# Designing a nanobody against a bacterial 4Fe-4S ferredoxin-type domain-containing protein

Target sequence: MKNKTAKPKIDIERCKGCLLCVSVCPGKALALSGELNERGLRYVILKDTDKCTGCGMCALVCPDCAIEIKS

Starting nanobody binder, numbered sequentially along its chain: QVQLVESGGGLVQAGGSLRLSCAASGSISIIALMGWYRQAPGKERELVAAINSRGKTKYADSVKGRFTISRDNAKNTVYLQMNSLKPEDTAVYYCNFWDLYADGGEYRFDIYWGKGTPVTVSS

Modelled complex:
């Protein structure tokens, strides 16, 4: 299921925590972390790799270009 | 407050073309993503195409090479050009806008959906 699917890699310093990617994710694989980055902003993490389908919608919607899909 | 108005659906013969339009009215800030989804009877709604504010696109594999999404930011309008239509493309097509805005120092977003426009492709 998961080991051949491309997964989001989040640049936590670019992320501003707008949650668009969390909302658009069909598998609900992303979540807001409990942490702040070095700029003092909330950021998103891949919380559950098994739920990610590799669809790339999170990267597409991100206004900060913080998400890259990597295999 | 924001309303999405779809147009361009209808009945068309296989191999034909249709162009869908969806325009937003009302107050809108930054539309991070515009998209088209479709739902055939008895099936789940599926992504057809999406385009972000920088013009990057994503298409369902079943429509690549036949469908083209574009947007006109000045008119808050998204288009779907559907060529080489097949009976399998028969569905209700919904436009979808993801509006990003700031509220009280935090980013917020709203999701808007159109009411749907039926497309029927006869063989």
């Amino acid at each position: 299921m998961k080991n051949k699917t491309a997964k989001p890699k989040i640049d936590i310093e670019r992320c501003k925590g707008c949650l668009l990617c969390v909302s658009v994710c069909p598998g609900k694989a992303l979540a807001l972390s409990g942490e702040l980055n070095e700029r003092g902003l909330r950021y998103v993490i891949l919380k559950d790799t098994d739920k990610c389908t590799g669809c790339g919608m999170c990267a597409l919607v991100c206004p900060d270009c913080a998400i890259e899909i990597k295999s | 407050q924001v309303q999405l108005v779809e147009s361009g659906g209808g009945l068309v013969q296989a191999g034909g073309s249709l162009r869908l339009s969806c325009a937003a009215s009302g107050s809108i800030s930054i539309i991070a993503l515009m998209g088209w989804y479709r739902q055939a009877p008895g099936k789940e709604r599926e992504l057809v195409a999406a385009i972000n504010s920088r013009g990057k696109t994503k298409y369902a594999d079943s429509v690549k090479g036949r469908f083209t999404i574009s947007r006109d930011n000045a008119k808050n309008t998204v288009y779907l050009q559907m060529n080489s239509l097949k009976p399998e493309d028969t569905a209700v097509y919904y436009c979808n806008f993801w509006d990003l805005y700031a509220d009280g120092g935090e980013y917020r977003f709203d999701i808007y959906w159109g009411k749907g426009t039926p497309v029927t492709v006869s063989s």

Nothing here is measured at the bench: the structures and the effect of every substitution are computed predictions.

## CDR3 and the target's C18 to S23 stretch

Trial 1 makes the substitution F109H in the binder's CDR3. The starting design cannot be placed on the target with confidence, so F109 has no contacts to report. The change is predicted to be helpful. H109 hydrogen bonds to the backbone of target C18 and to S23, and packs against L19, L20 and S23. Histidine probably suits this spot because it keeps a flat ring for the leucines while adding nitrogens that can hydrogen bond. This design becomes the incumbent, the best so far, on which the next trial is built and against which it is judged.

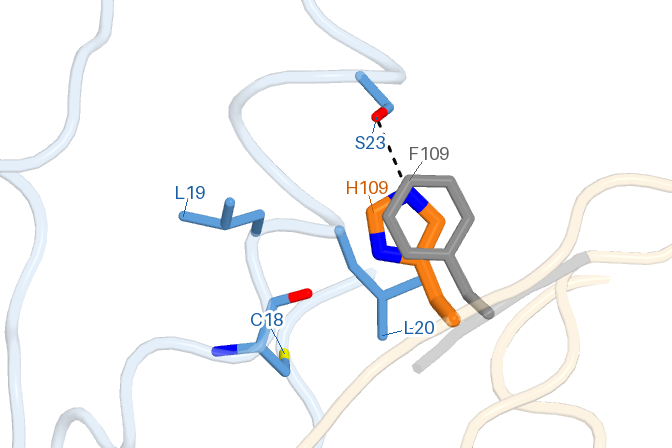
F109H beside target C18, L19, L20 and S23, with the old side chain in gray, the new one in orange and the target's residues in blue. Dashes in these pictures mark polar contacts in a single prediction; the text follows the consensus of the predictions, so the two can differ.

Trial 2 combines A50V in CDR2 with H109M. A50 only grazes target M57 and L60, while H109 holds the hydrogen bonds just described. Predicted affinity is much lower, and no reliable binding arrangement emerges. Methionine cannot reproduce the histidine's bonds, and valine may crowd its surroundings, but the two effects cannot be separated.

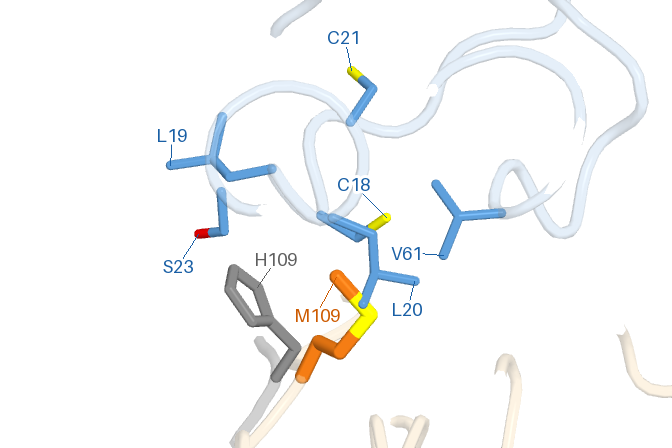
H109M, laid onto the earlier design's pose, near target C18, L19, L20 and S23.

Trial 3 introduces L100Y in CDR3, where the leucine rests against target K16, C18, L20 and P63. The substitution is predicted to be harmless, though it brings no clear gain. Y100 keeps these contacts except for K16, suggesting that this largely nonpolar patch accepts either an aliphatic or an aromatic side chain. The incumbent retains L100.

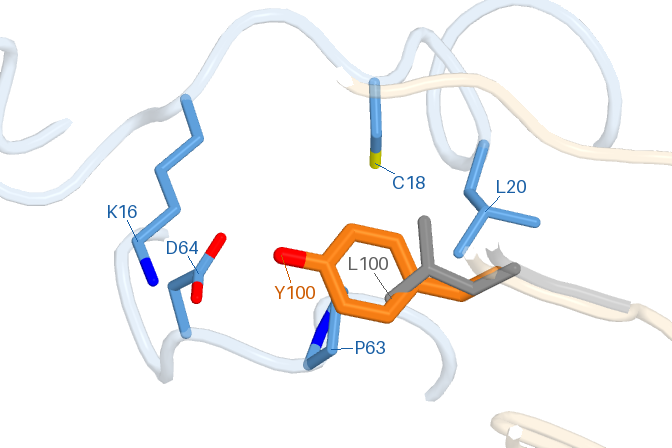
L100Y with target K16, C18, L20, P63 and D64.

## CDR2 and the middle of CDR3

Trial 4 pairs A50R with Y107N. The alanine lies at the edge of contact with target M57 and L60, and Y107, in CDR3, packs against target K16 and C18. Together they are predicted to be very harmful, leaving the binder's placement uncertain. A long, charged arginine may fit poorly beside two hydrophobic residues, and asparagine lacks the tyrosine's broad ring. Either could be responsible.

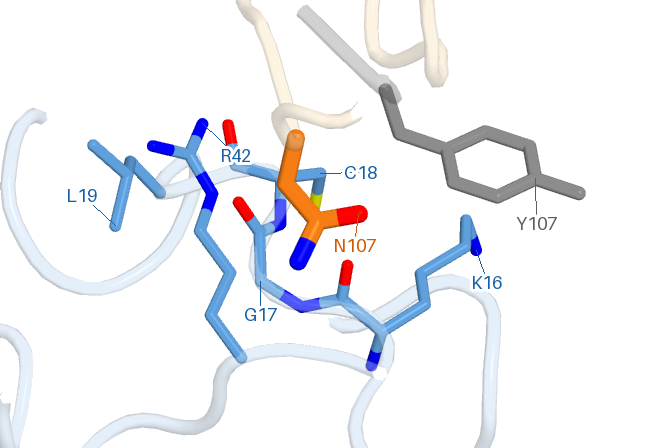
Y107N, laid onto the earlier design's pose, near target K16, G17, C18 and R42.

Trial 5 makes two milder substitutions, R54K and Y107H. In CDR2, R54 hydrogen bonds to the backbone of target C62 and P63 and touches C65, while Y107 covers target K16 and C18. Predicted affinity falls, and the complex again lacks a dependable model. Lysine keeps the charge but not arginine's spread of hydrogen bond donors, and histidine offers a smaller, more polar ring. Chemical resemblance seems insufficient at one or both positions.

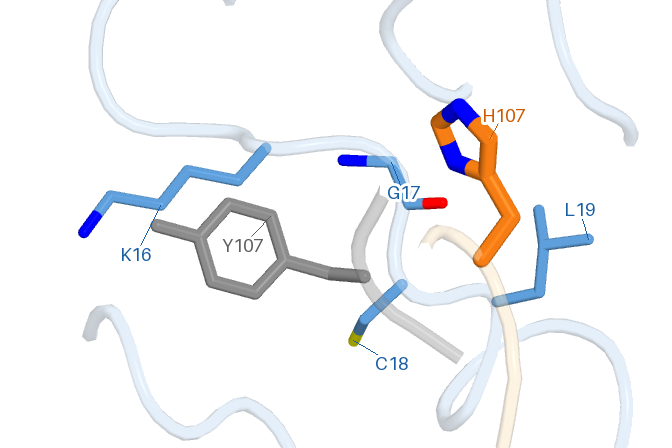
Y107H next to target K16, G17, C18 and L19.

Trial 6 tests A50W alone, replacing the methyl group that brushes target M57 and L60. The predicted harm is large, and the binder no longer settles into a credible position. The likely reason is lack of room: an alanine with little contact need not have a cavity beside it. This reading also fits the valine and arginine trials, although only tryptophan is tested in isolation.

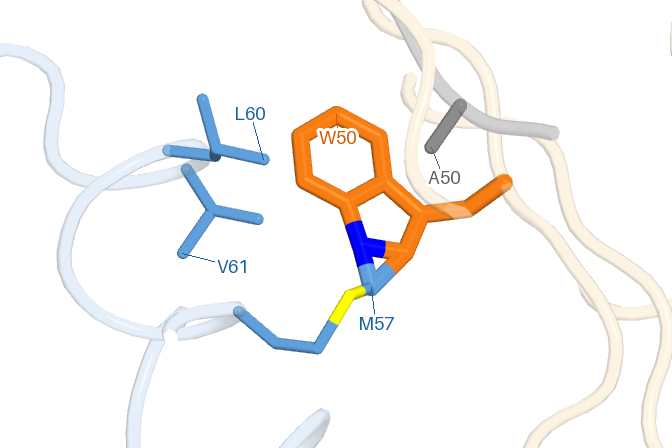
A50W with target M57, L60 and V61.

## Around the target's L20

Trial 7 changes two CDR3 residues, with W98L and H109I. W98 lies against the target's helical residues L20, S23 and V24, and H109 bonds to the C18 backbone and S23. The pair gives far lower predicted affinity, with no trustworthy structure to inspect. Two rings and the histidine's hydrogen bonds disappear at once, so hydrophobic character alone appears inadequate here. The share of each substitution is unknown.

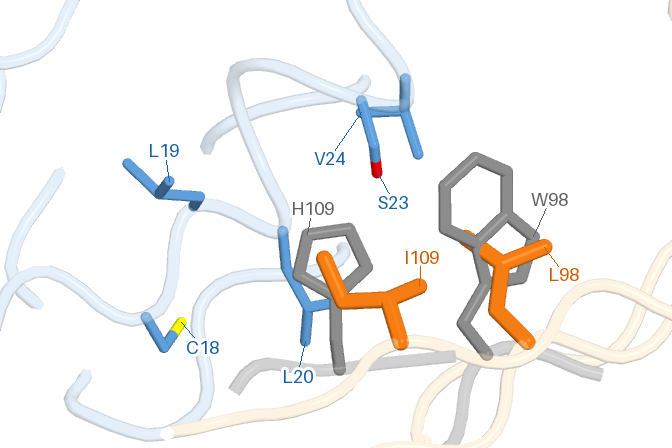
H109I and W98L beside target C18, L19, L20, S23 and V24.

Trial 8 joins A32F in CDR1 to W98Y. A32 makes only glancing contact with target L20 and V61, whereas W98 spans L20, S23 and V24. This combination is predicted to be harmful. F32 reaches target V61, C62 and P63, but Y98 keeps only L20. Elsewhere, binder A50 gains contact with target M57 and binder L100 loses target K16. The phenylalanine may shift the binder away from the S23 and V24 end of the helix, though this trial cannot assign the loss to either substitution.

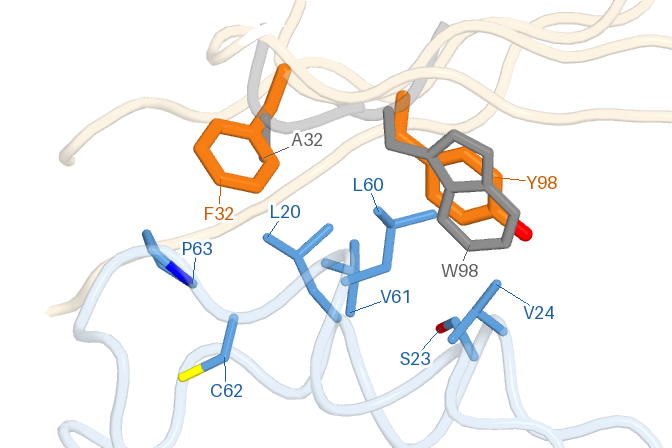
W98Y and A32F with target L20, S23, V24, V61, C62 and P63.

Trial 9 brings in two acidic residues, A32E and K56D. The alanine scarcely meets target L20 and V61, and K56, in CDR2, scarcely meets target L60. Predicted affinity rises, and both substitutions enter the incumbent. E32 packs against target L20 and P63, while D56 remains marginal to L60. Glutamate's methylene groups may supply useful packing, and the added negative charge may also matter, but no new salt bridge appears and neither change can take the credit alone.

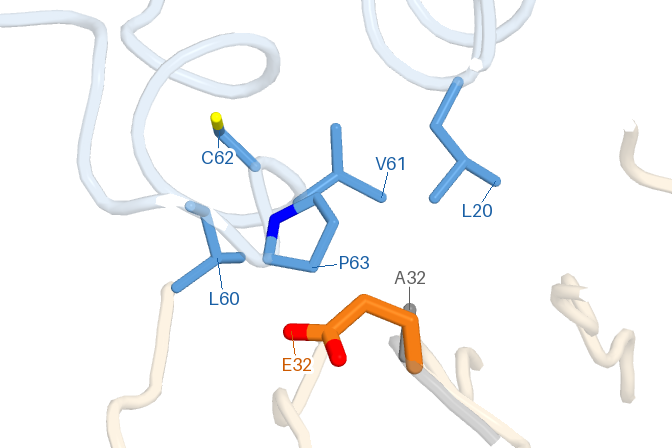
A32E among target L20, V61, C62 and P63.

Trial 10 makes R54L. In the new incumbent, the arginine hydrogen bonds to the backbone of target C62 and packs against C65. Replacing it is predicted to be harmful. L54 finds no lasting contact, and a salt bridge between binder E106 and target R42 is lost as well. Arginine's reach and its ability to bond to the backbone probably matter, which would also be consistent with the earlier lysine variant. R54 stays.

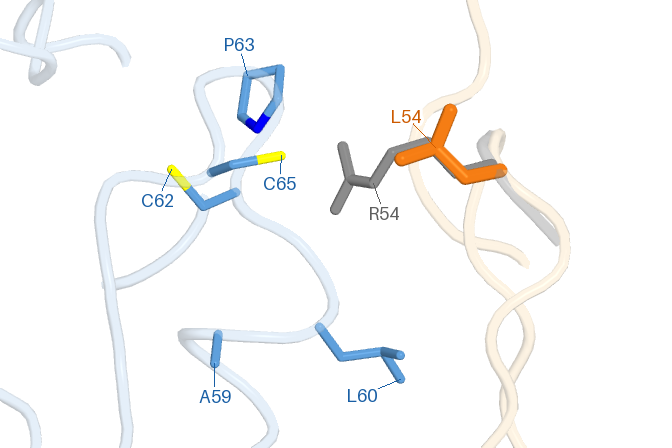
R54L near target L60, C62, P63 and C65.

Trial 11 returns to W98Y, this time alone. The tryptophan now contacts target L20 and V24, but not S23. The substitution is predicted to be helpful and is carried forward. Y98 packs against all three residues, so the smaller ring may sit better along the helix. In trial 8 the same substitution belonged to a losing pair, but positions 32 and 56 were different. A poor result for a pair does not rule out each of its members.

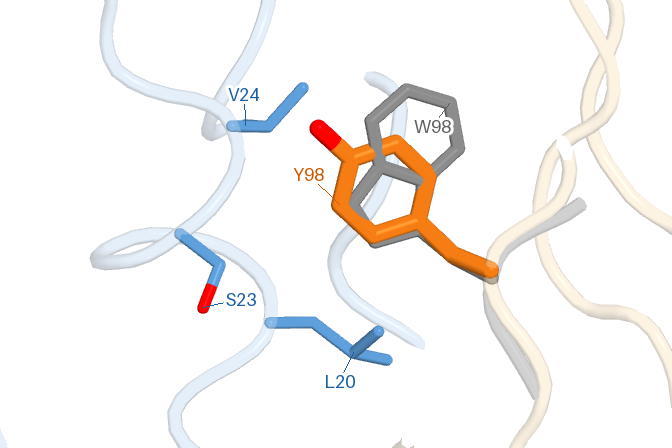
W98Y against target L20, S23 and V24.

## The target's C55 to P63 stretch

Trial 12 combines E32I and N52I. E32 currently touches target L20, V61 and P63. N52, in CDR2, both packs against target L60 and hydrogen bonds to its backbone. A steep drop in predicted affinity follows, and the binder's position becomes unreliable. Isoleucine might seem a natural match for these nonpolar neighbours, but it cannot make the asparagine's hydrogen bond, and its branched shape may fit poorly at either site.

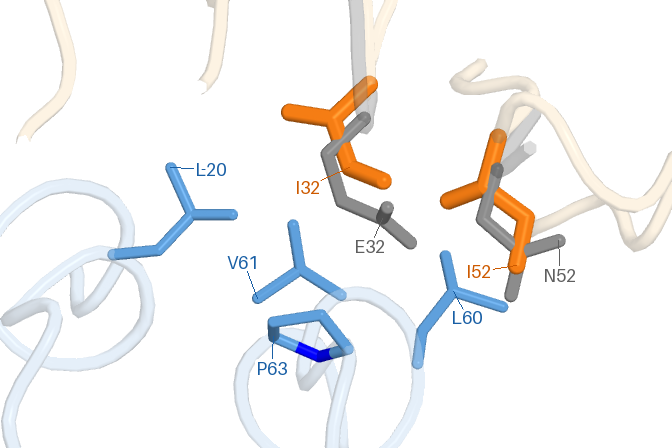
E32I and N52I with target L20, L60, V61 and P63.

Trial 13 makes K58R in CDR2. The lysine hydrogen bonds to the backbone of target C55 and lies against C55 and M57. Predicted affinity is essentially unchanged. R58 preserves all these interactions, and binder A50 comes into contact with target M57. Either long, basic side chain seems able to run past the methionine and reach the backbone. With no clear advantage to arginine, the incumbent keeps K58.

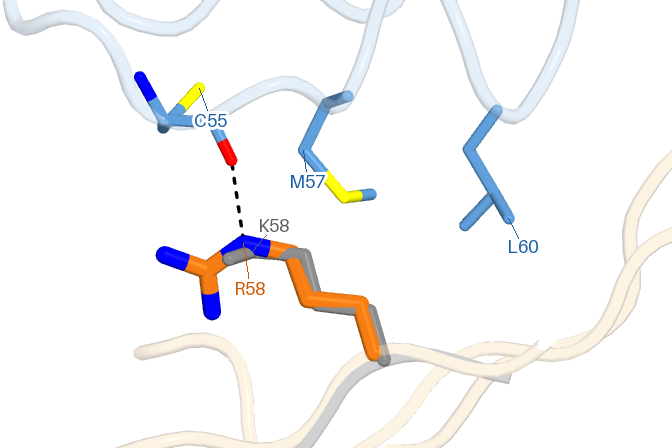
K58R beside target C55, M57 and L60.

Trial 14 exchanges one isomer for another with L33I in CDR1, where leucine packs against target L60 and V61. The exchange is predicted to be strongly harmful. I33 retains V61 but loses L60. Binder E32 also loses target V61 and P63, and binder Y98 loses target S23, although A50 gains target M57. Moving the branch closer to the backbone probably spoils a close fit and unsettles the neighbouring contacts, even though size and hydrophobicity hardly change.

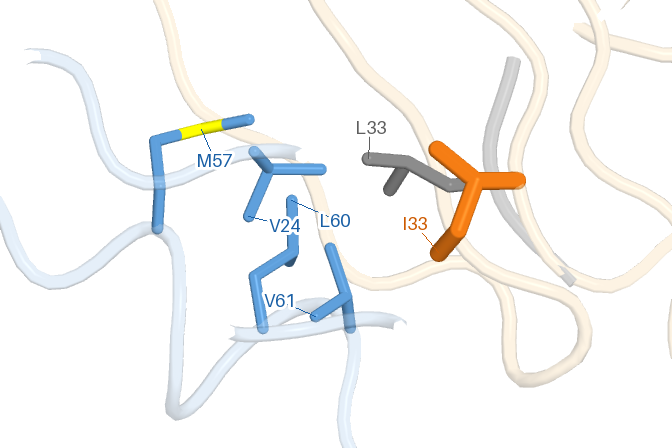
L33I with target V24, M57, L60 and V61.

## Along the CDR loops

Trial 15 introduces Y107D, putting an acid where the tyrosine packs against target K16 and C18. Predicted affinity ends up far lower. D107 still touches K16 and even forms a salt bridge with it, and binder A50 gains target M57, but the contact with C18 is gone. An exposed charge pair, competing with water, probably cannot replace the ring's packing. The asparagine and histidine variants, though each came with a second change, also fit a preference for a large aromatic residue.

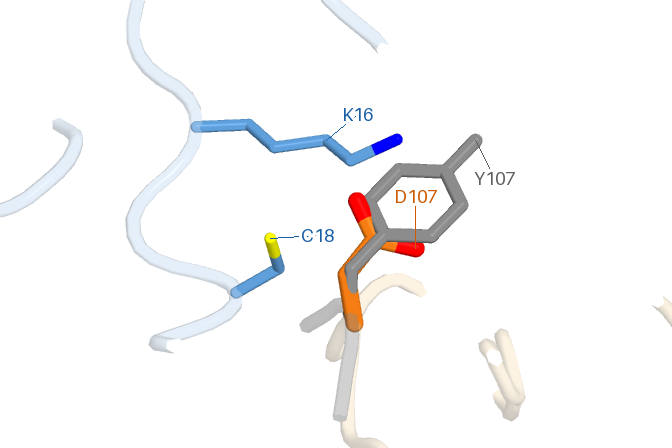
Y107D next to target K16 and C18.

Trial 16 restores two starting residues through Y98W and H109F. Y98 lies along target L20, S23 and V24, and H109 bonds to the C18 backbone and S23 while touching L19 and L20. The double reversion is predicted to be very harmful, and no convincing complex forms. This agrees with trials 1 and 11, which separately favor histidine and tyrosine. It also suggests that E32 and D56 cannot secure the binder without that CDR3 pair.

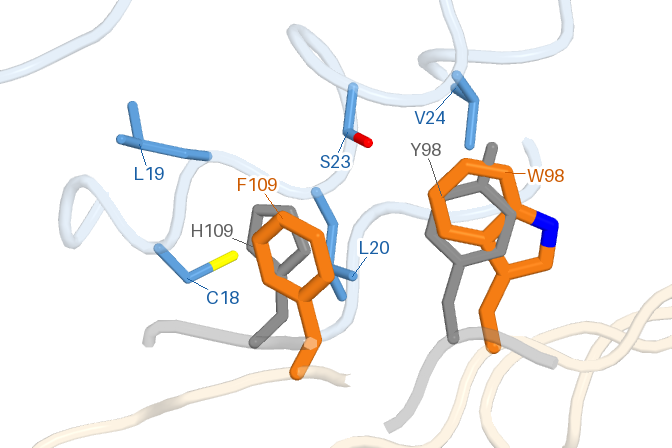
H109F and Y98W with target C18, L19, L20, S23 and V24.

Trial 17 couples R108Q with H109M. R108, in CDR3, only skims target C18, whereas H109 both packs and hydrogen bonds. The result is much lower predicted affinity and an unresolved binding position. Loss of the histidine is the likelier cause, since every variant that replaces it fares badly. Each of those variants carries a second substitution, however, and a role for R108 remains possible.

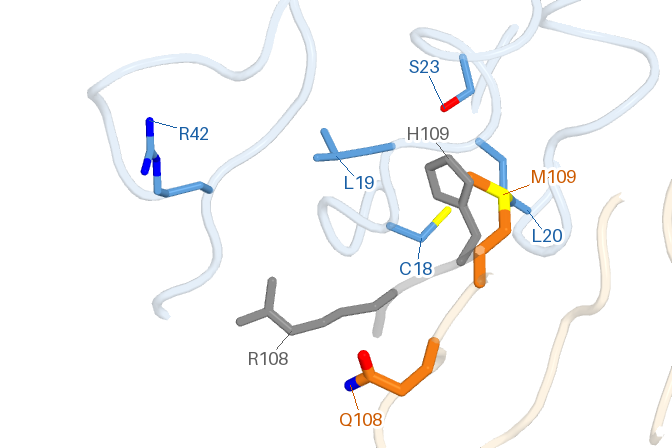
H109M and R108Q near target C18, L19, L20, S23 and R42.

Trial 18 isolates N52I, removing the amide that touches target L60 and bonds to its backbone. Even alone, it is predicted to be severely harmful, and the binder cannot be placed reliably. The lost hydrogen bond is a plausible cause, perhaps compounded by isoleucine's shape. N52I could therefore account for the result of trial 12, which leaves the effect of E32I unknown.

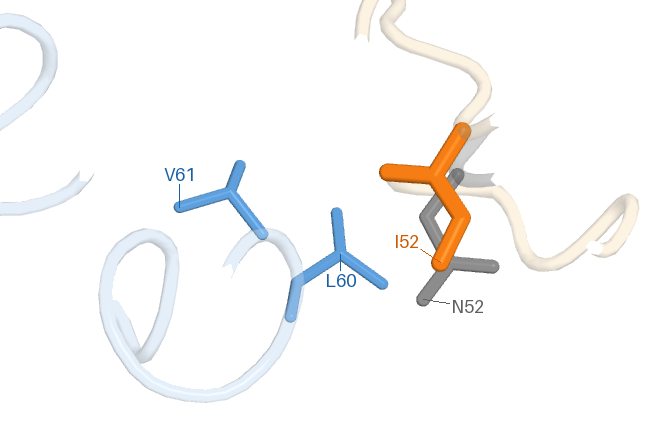
N52I beside target L60 and V61.

Trial 19 makes I28L in CDR1 and D103Y in CDR3. Neither original residue is in sustained contact with the target. The pair is predicted to be helpful and joins the incumbent. Neither new residue makes a stable contact, while binder A50 gains target M57 and binder L100 loses target K16. These shifts also occur in less successful trials and do not explain the gain. An effect on loop shape is possible, but cannot be assigned to either substitution.

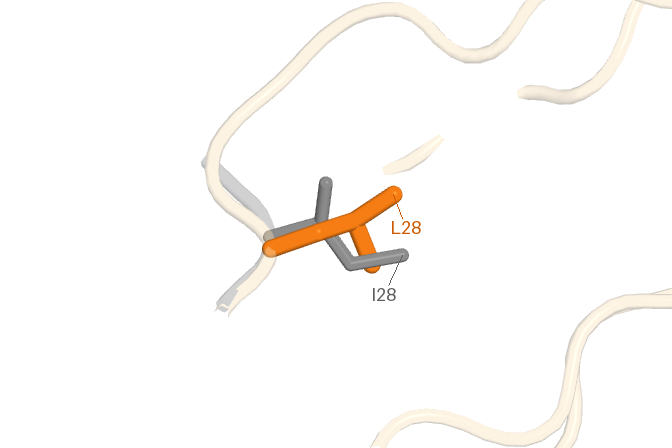
I28L, with no target residue close enough to be drawn.

## What this target wants from a binder

The best design is that of trial 19, carrying I28L, A32E, K56D, W98Y, D103Y and F109H. Its predicted affinity is far higher than that of the starting nanobody, and its interface is modelled with confidence.

Final sequence: QVQLVESGGGLVQAGGSLRLSCAASGSLSIIELMGWYRQAPGKERELVAAINSRGDTKYADSVKGRFTISRDNAKNTVYLQMNSLKPEDTAVYYCNFYDLYAYGGEYRHDIYWGKGTPVTVSS

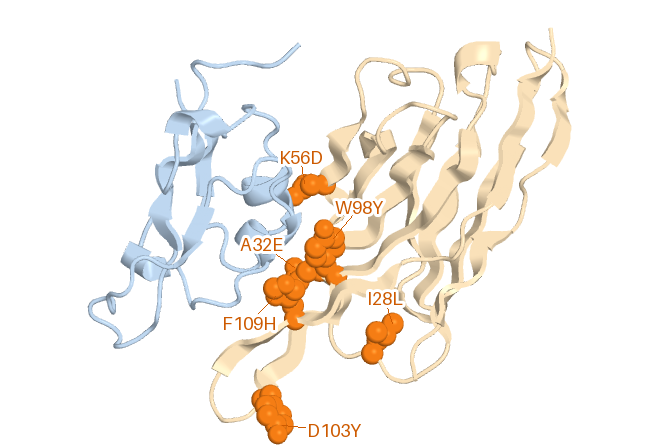
The whole final complex, with the target in pale blue, the binder in pale orange and the side chains that differ from the start as orange spheres.

On the target's K16 to V24 stretch, the predictions favor rings with well-placed polar groups. Binder H109 packs against target L19 and L20 while bonding to the C18 backbone and S23. Y98 lies along target L20, S23 and V24, and Y107 covers target K16 and C18. Binder position 100 accepts leucine or tyrosine against target C18, L20 and P63. E32, favored together with D56, reaches target L20 and P63.

On the target's C55 to C65 stretch, the predictions favor close nonpolar packing combined with hydrogen bonds to the backbone. Binder L33 fits against target L60 and V61, while a small A50 and the framework residue L47 meet target M57. N52 bonds to the backbone of target L60, and either lysine or arginine at binder position 58 reaches that of C55. Arginine is also preferred to leucine at binder position 54, although its bond to target C62 is not among the final model's main contacts.

The predictions argue against bulk at binder position 50, isoleucine at position 33, and trading the ring of Y107 for a salt bridge. They also disfavor purely hydrophobic residues at positions 52, 54 and 109, where the favored side chains can hydrogen bond to the target's backbone.